User: The target is a PIN family toxin from an Actinomycetes toxin-antitoxin system: MAFVVVYDACALYGNTVRNLLIRVARARLVQAKWTERILDEVDRSLAVKRGIPEEKRRRLRKLINGSVADCLVEGYESLIDSLVLPDPDDRHVLAAAIRAGAQVIVTANLSDFPADYLGQWDVEAKSPDDFVLDLIGINDRVVYSCVQQIVDERVNPPETIDDVLGQLERSGLIESAAALRLG

The starting design is a 70-residue minibinder: MSKAERRRENFFRLFRALQEDRDITFSTRFNRLLYKAFKALKKGNYELFDEYFRELQELMKAELAASRSQ

Where do they meet?

Advisor: The binder's first two helices and their connecting loop cover the target's N-terminal residues, Met1 to Val4, along with its Leu29, Val104 and Ile138. Around these lie the target's polar Arg28, Gln31, Gln103, Glu124 and Asp134. All structures and changes in binding here come from computation, not measurement.

User: What do Phe12Tyr, Gln19Ala and Asp21Asn do?

Advisor: Predicted affinity is essentially unchanged, so the starting design remains the current lead. Binder Tyr12 adds packing against target Gly137, while positions 19 and 21 give up hydrogen bonds to target Ala27 and Arg28, respectively. These effects may cancel, or each may be small.

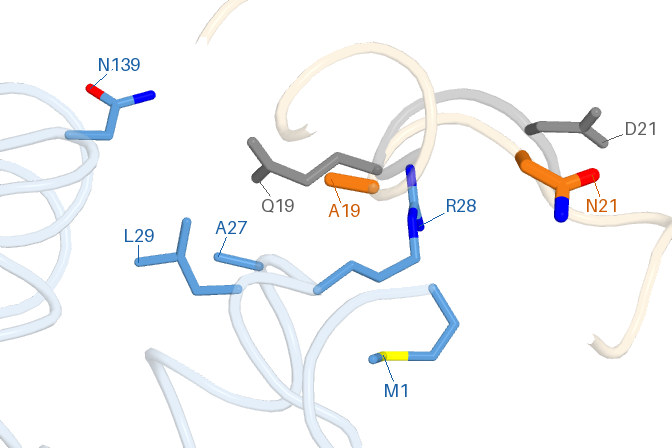
Gln19Ala and Asp21Asn near target Met1, Ala27 and Arg28, with old side chains gray, new ones orange and target residues blue. The close-ups each come from a single predicted structure, whose polar contacts are dashed; the discussion ignores those that don't recur across predictions.

User: And Gln19Ala with Ala62Glu?

Advisor: That is a predicted loss. Binder Ala19 keeps its backbone hydrogen bond to target Arg28, but loses the packing there and the bond to target Ala27. Glu62, on the binder's third helix, has no lasting contact with the target, so the cause is unclear.

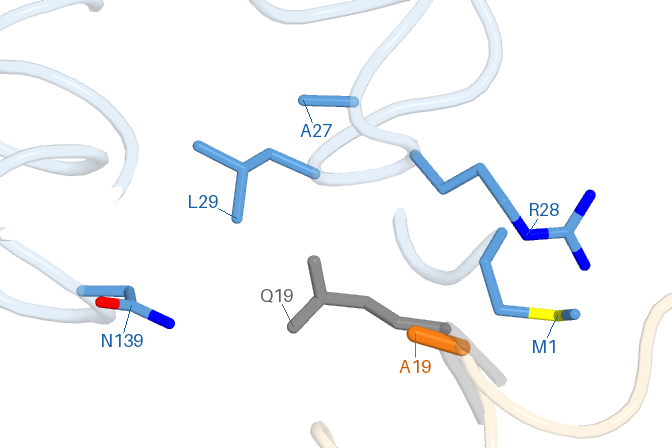
Gln19Ala beside target Ala27, Arg28 and Leu29.

User: What about Asp21Val, Tyr35Val and Lys39Arg?

Advisor: Predicted affinity is far lower, and no reliable bound arrangement emerges. In the current lead, Tyr35 lies against target Phe3, Gln103 and Val104 and hydrogen-bonds to target Glu124, which also pairs with binder Lys39. Valine lacks tyrosine's reach and hydroxyl, a plausible cause, though the other substitutions may contribute.

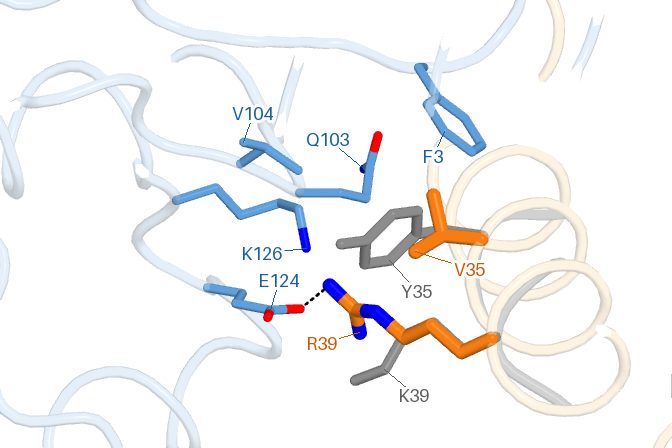
Tyr35Val and Lys39Arg with target Phe3, Gln103, Val104 and Glu124.

User: How do Phe15Tyr, Asn31Tyr and Tyr35Asn fare?

Advisor: They give a predicted loss. Binder Tyr15 gains a hydrogen bond to the backbone of target Leu29, and binder Tyr31 bonds to target Met1 and Gln31. However, the binder's Asn35 reaches only target Gln103. Losing that ring may outweigh the new bonds.

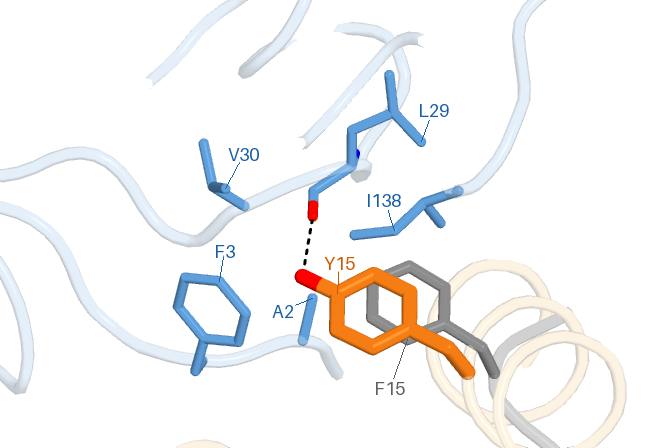
Phe15Tyr among target Ala2, Phe3, Leu29 and Ile138.

User: What happens with Leu34Glu and Lys39Glu?

Advisor: There is a large predicted loss, and the binder cannot be placed with confidence. Its Leu34 normally rests on target Ala2 and Phe3, and its Lys39 forms a salt bridge with target Glu124. The variant probably puts one negative charge against a nonpolar surface and another beside a like charge.

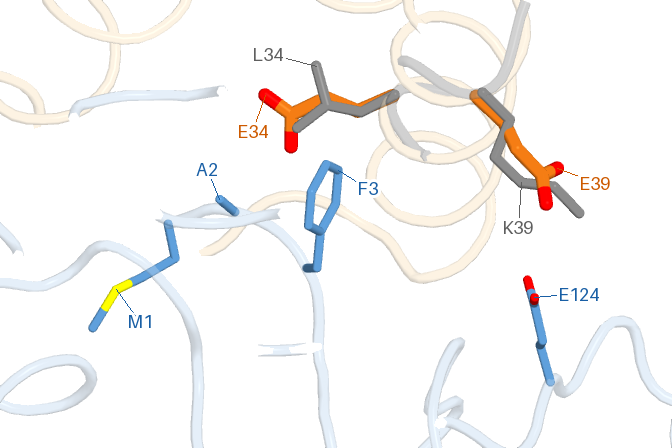
Leu34Glu and Lys39Glu, laid onto the earlier design's pose, near target Ala2, Phe3 and Glu124.

User: And Phe15Trp with Asn31His?

Advisor: Predicted affinity is lower. Binder His31 adds hydrogen bonds to target Met1, Ala2 and Gln31, while binder Trp15 loses contact with target Leu29. The larger ring may fit poorly, or the new bonds may not repay the cost of taking polar groups out of water.

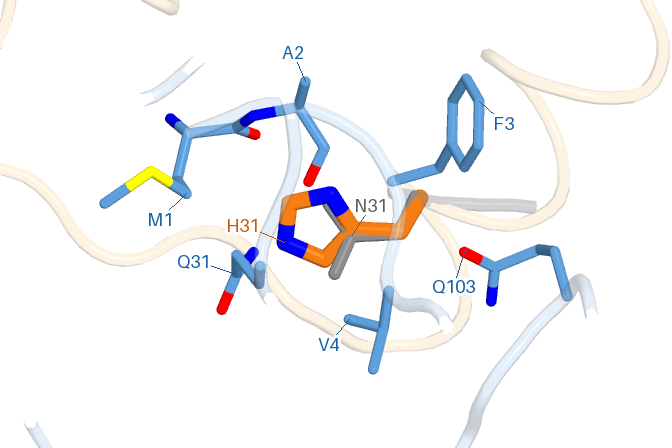
Asn31His beside target Met1, Ala2, Phe3 and Gln31.

User: What about Phe15Tyr with Asn31Ile?

Advisor: This variant brings a predicted gain and becomes the current lead. Tyr15, on the binder's first helix, keeps a ring against target Ala2, Phe3 and Ile138 and adds hydrogen bonds to the target backbone at Phe3 and Leu29. On the second helix, Ile31 replaces a glancing asparagine and settles against target Met1, Phe3 and Gln103. A hydroxyl for the backbone and a branched hydrocarbon for the nonpolar patch both seem suitable, but their contributions cannot be separated.

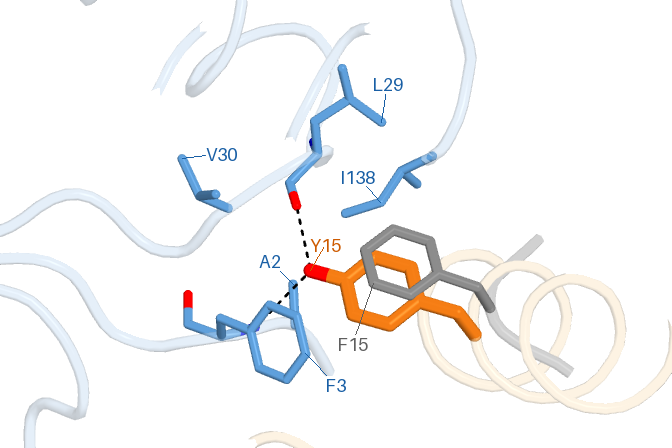
Phe15Tyr with target Ala2, Phe3, Leu29 and Ile138.

User: From there, what do Gln19Phe, Phe26Glu and Ile31Val do?

Advisor: They lower predicted affinity sharply. Binder Val31, one carbon smaller, keeps target Phe3 but loses Met1 and Gln103. In the binder's loop, Glu26 sets a charge where a ring meets target Met1, and its Phe19 lacks glutamine's hydrogen bonds to target Met1 and Arg28. Any of these could hurt.

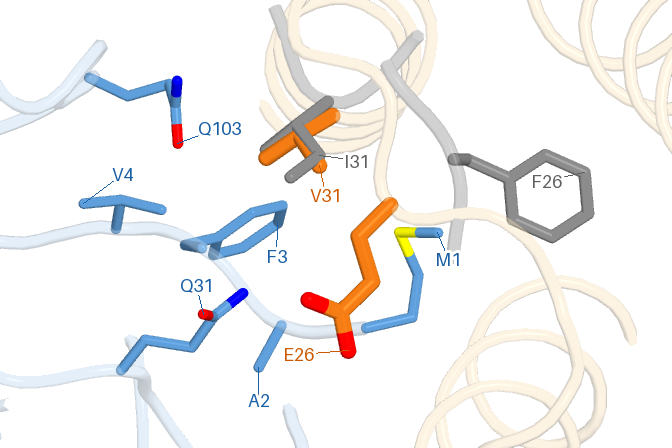
Ile31Val and Phe26Glu near target Met1, Phe3 and Gln103.

User: How about Tyr15Phe, Asp21Glu and Arg22Glu?

Advisor: The result is a predicted loss. Binder Glu22 turns a like-charge pairing with target Arg28 into a salt bridge, and position 21 still only grazes target Met1. Binder Phe15 loses the bonds to the target backbone, which suggests, without proving, that the hydroxyl matters.

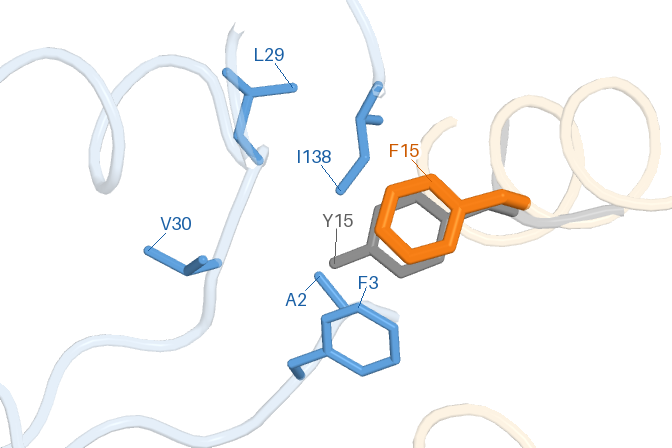
Tyr15Phe beside target Phe3, Leu29 and Ile138.

User: And Asp21Leu with Leu34Phe?

Advisor: Predicted affinity is lower. Binder Leu21 finds no steady partner. Binder Phe34 reaches target Met1 as well as Phe3, but the binder's Tyr15 loses its bond to target Phe3 and its Ile31 leaves target Gln103. The added bulk may displace these neighbours.

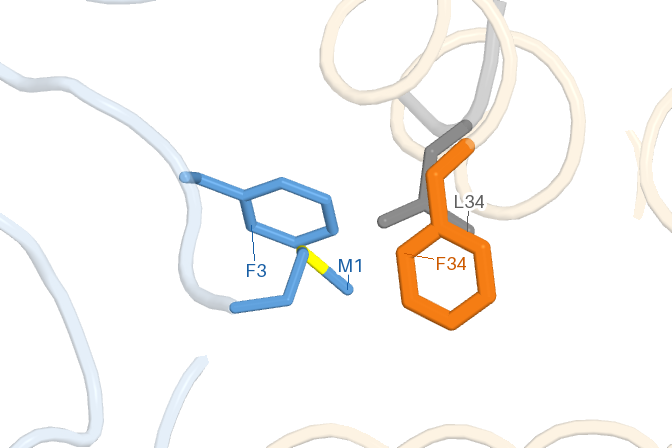
Leu34Phe next to target Met1 and Phe3.

User: What comes of Phe12Tyr, Gln19Ala and Leu34Ala?

Advisor: Predicted affinity is higher, making this variant the current lead. Binder Tyr12 keeps the packing on target Gly137 and Ile138, Ala19 keeps only its backbone bond to target Met1, and Ala34 merely brushes target Phe3. Elsewhere, binder Arg16 engages target Ile138 and Asn139, and binder Phe30 meets target Met1, although salt bridges to target Asp122 and Glu124 disappear. Smaller side chains may let the helices settle differently. The substitutions at 12 and 19 also appear in a neutral variant of the starting design, so Ala34 or the changed background may matter.

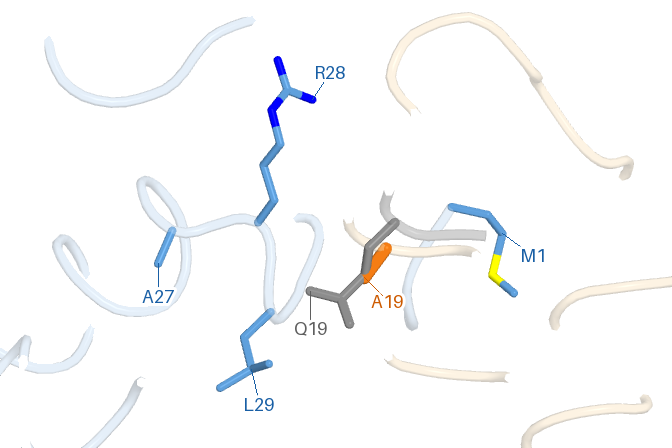
Gln19Ala near target Met1, Ala27 and Arg28.

User: What about Arg22Glu with Phe30Leu?

Advisor: The pair gives a predicted loss. Binder Glu22 again forms a salt bridge with target Arg28, while binder Leu30 loses the ring's contact with target Met1. The charge pair apparently offers little, perhaps because water competes for it, but the contacts do not settle which substitution costs more.

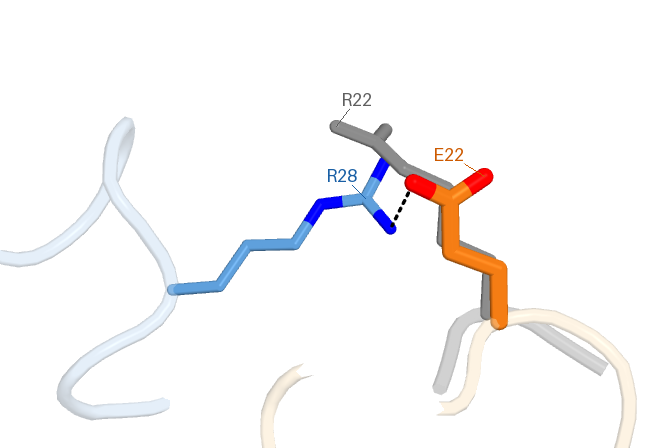
Arg22Glu beside target Arg28.

User: And Phe30Ala with Tyr52Lys?

Advisor: Predicted affinity holds about level, and the current lead stays. Binder Ala30 hardly reaches target Met1, position 52 stays off the interface, and binder Lys36 regains a salt bridge with target Asp122. The ring at 30 appears dispensable, which casts suspicion on Arg22Glu in the previous variant.

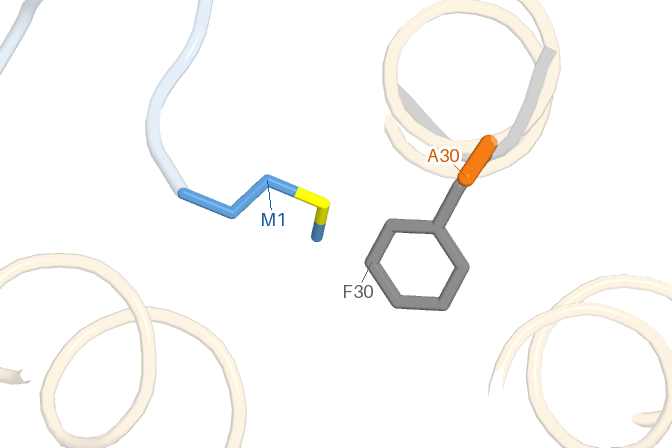
Phe30Ala beside target Met1.

User: How do Arg16Ile, Met60Ala and Ala65Glu fare?

Advisor: They produce a predicted loss. Binder Ile16 still touches target Asn139 but cannot make arginine's hydrogen bond to the backbone of target Ile138. Binder positions 60 and 65 have no stable target contact, so any effect from them may come through the binder's fold or charge.

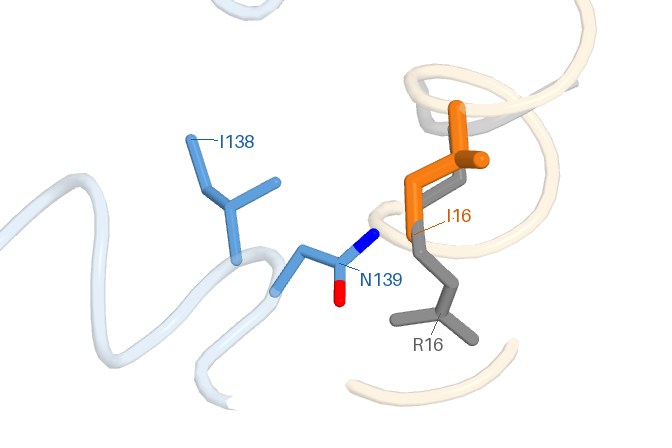
Arg16Ile near target Ile138 and Asn139.

User: What if Arg16Ile comes with Phe30Ala?

Advisor: There is no appreciable predicted change, and neither is carried forward. The bond to target Ile138 and position 30's packing on target Met1 both go, while binder Thr28 picks up target Gly101. The previous loss therefore more likely stems from the third-helix substitutions.

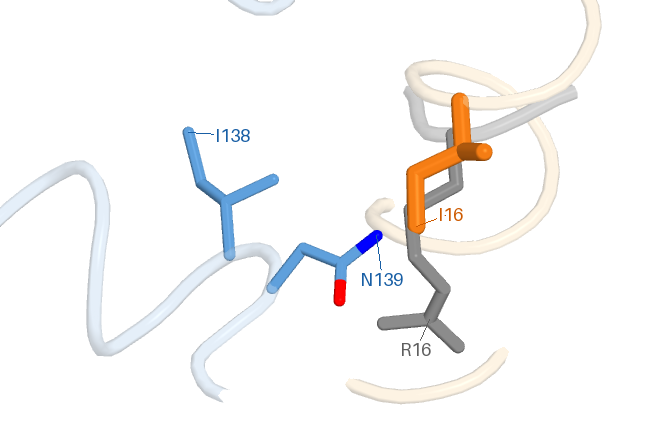
Arg16Ile with target Ile138 and Asn139.

User: What do Ala19Trp and Ile31Met do?

Advisor: Predicted affinity is much lower. Binder Trp19 spreads over target Arg28, Leu29 and Val142 and makes new hydrogen bonds, but loses the backbone bond to target Met1. Binder Met31 exchanges target Gln103 for Ala2. The many contacts do not readily explain the drop; the bulky ring or flexible methionine may disturb the fit at the target's N-terminus.

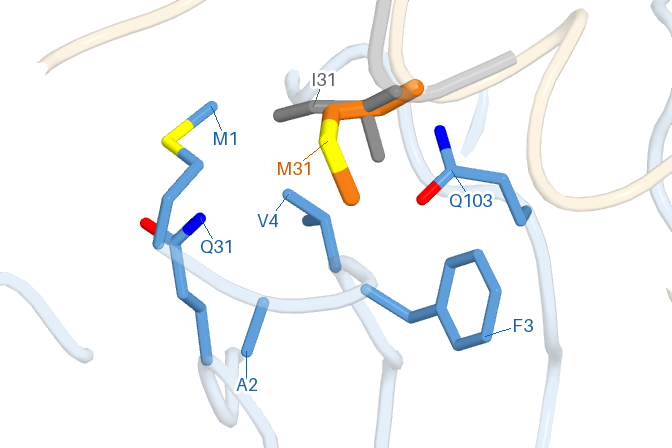
Ile31Met among target Met1, Ala2, Phe3 and Gln103.

User: And Tyr35Glu with Lys36Arg?

Advisor: A large predicted loss follows, with no dependable model of the complex. Binder Lys36 only skims target Asp122 in the current lead, so Tyr35Glu is the likelier cause. It removes the ring from target Phe3 and Val104 and would bring a negative charge near target Glu124.

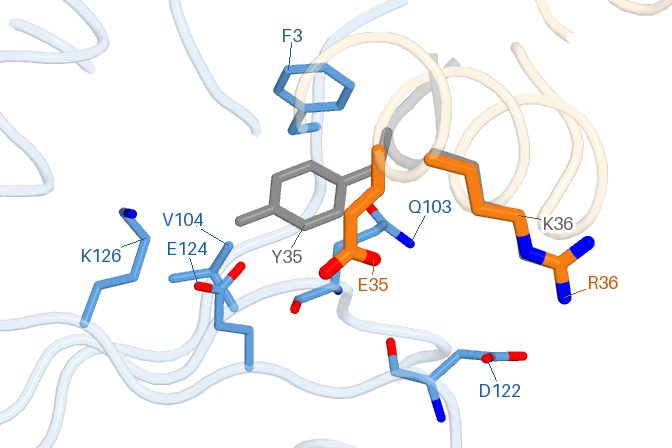
Tyr35Glu and Lys36Arg, laid onto the earlier design's pose, near target Phe3, Val104, Asp122 and Glu124.

User: Which design is best overall?

Advisor: The current lead, carrying Phe12Tyr, Phe15Tyr, Gln19Ala, Asn31Ile and Leu34Ala. Its predicted affinity is far higher than the starting design's, and its interface is modelled with confidence.

Its sequence is: MSKAERRRENFYRLYRALAEDRDITFSTRFIRLAYKAFKALKKGNYELFDEYFRELQELMKAELAASRSQ

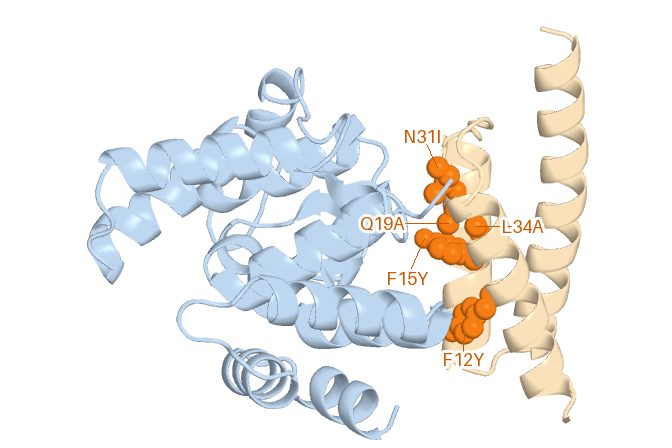
The final complex, with the target pale blue, the binder pale orange and side chains that differ from the start as orange spheres.

User: What does this target want from a binder?

Advisor: The predictions favor a close, largely nonpolar fit around target Met1, Phe3 and Ile138. At binder position 15 they favor tyrosine, which combines packing with hydrogen bonds to the target backbone. At 31 they favor isoleucine, and at 35 a tyrosine spanning target Phe3, Gln103, Val104 and Glu124. Every variant replacing that tyrosine shows a predicted loss, though always alongside other substitutions. Binder Phe26 on target Met1, Phe38 on target Phe3 and Ile138, and Lys42 paired with target Asp134 also line the interface, but their individual worth is untested.

Alanine suits binder positions 19 and 34 in the best design, while 16 and 30 tolerate some change. The predictions weigh against bulky rings at 19 or 34, glutamate facing the nonpolar patch or target Glu124, and assuming that substitutions away from the interface are harmless. An added salt bridge to target Arg28 brings no predicted gain in either variant carrying it, and extra hydrogen bonds seem useful only when the central packing is preserved.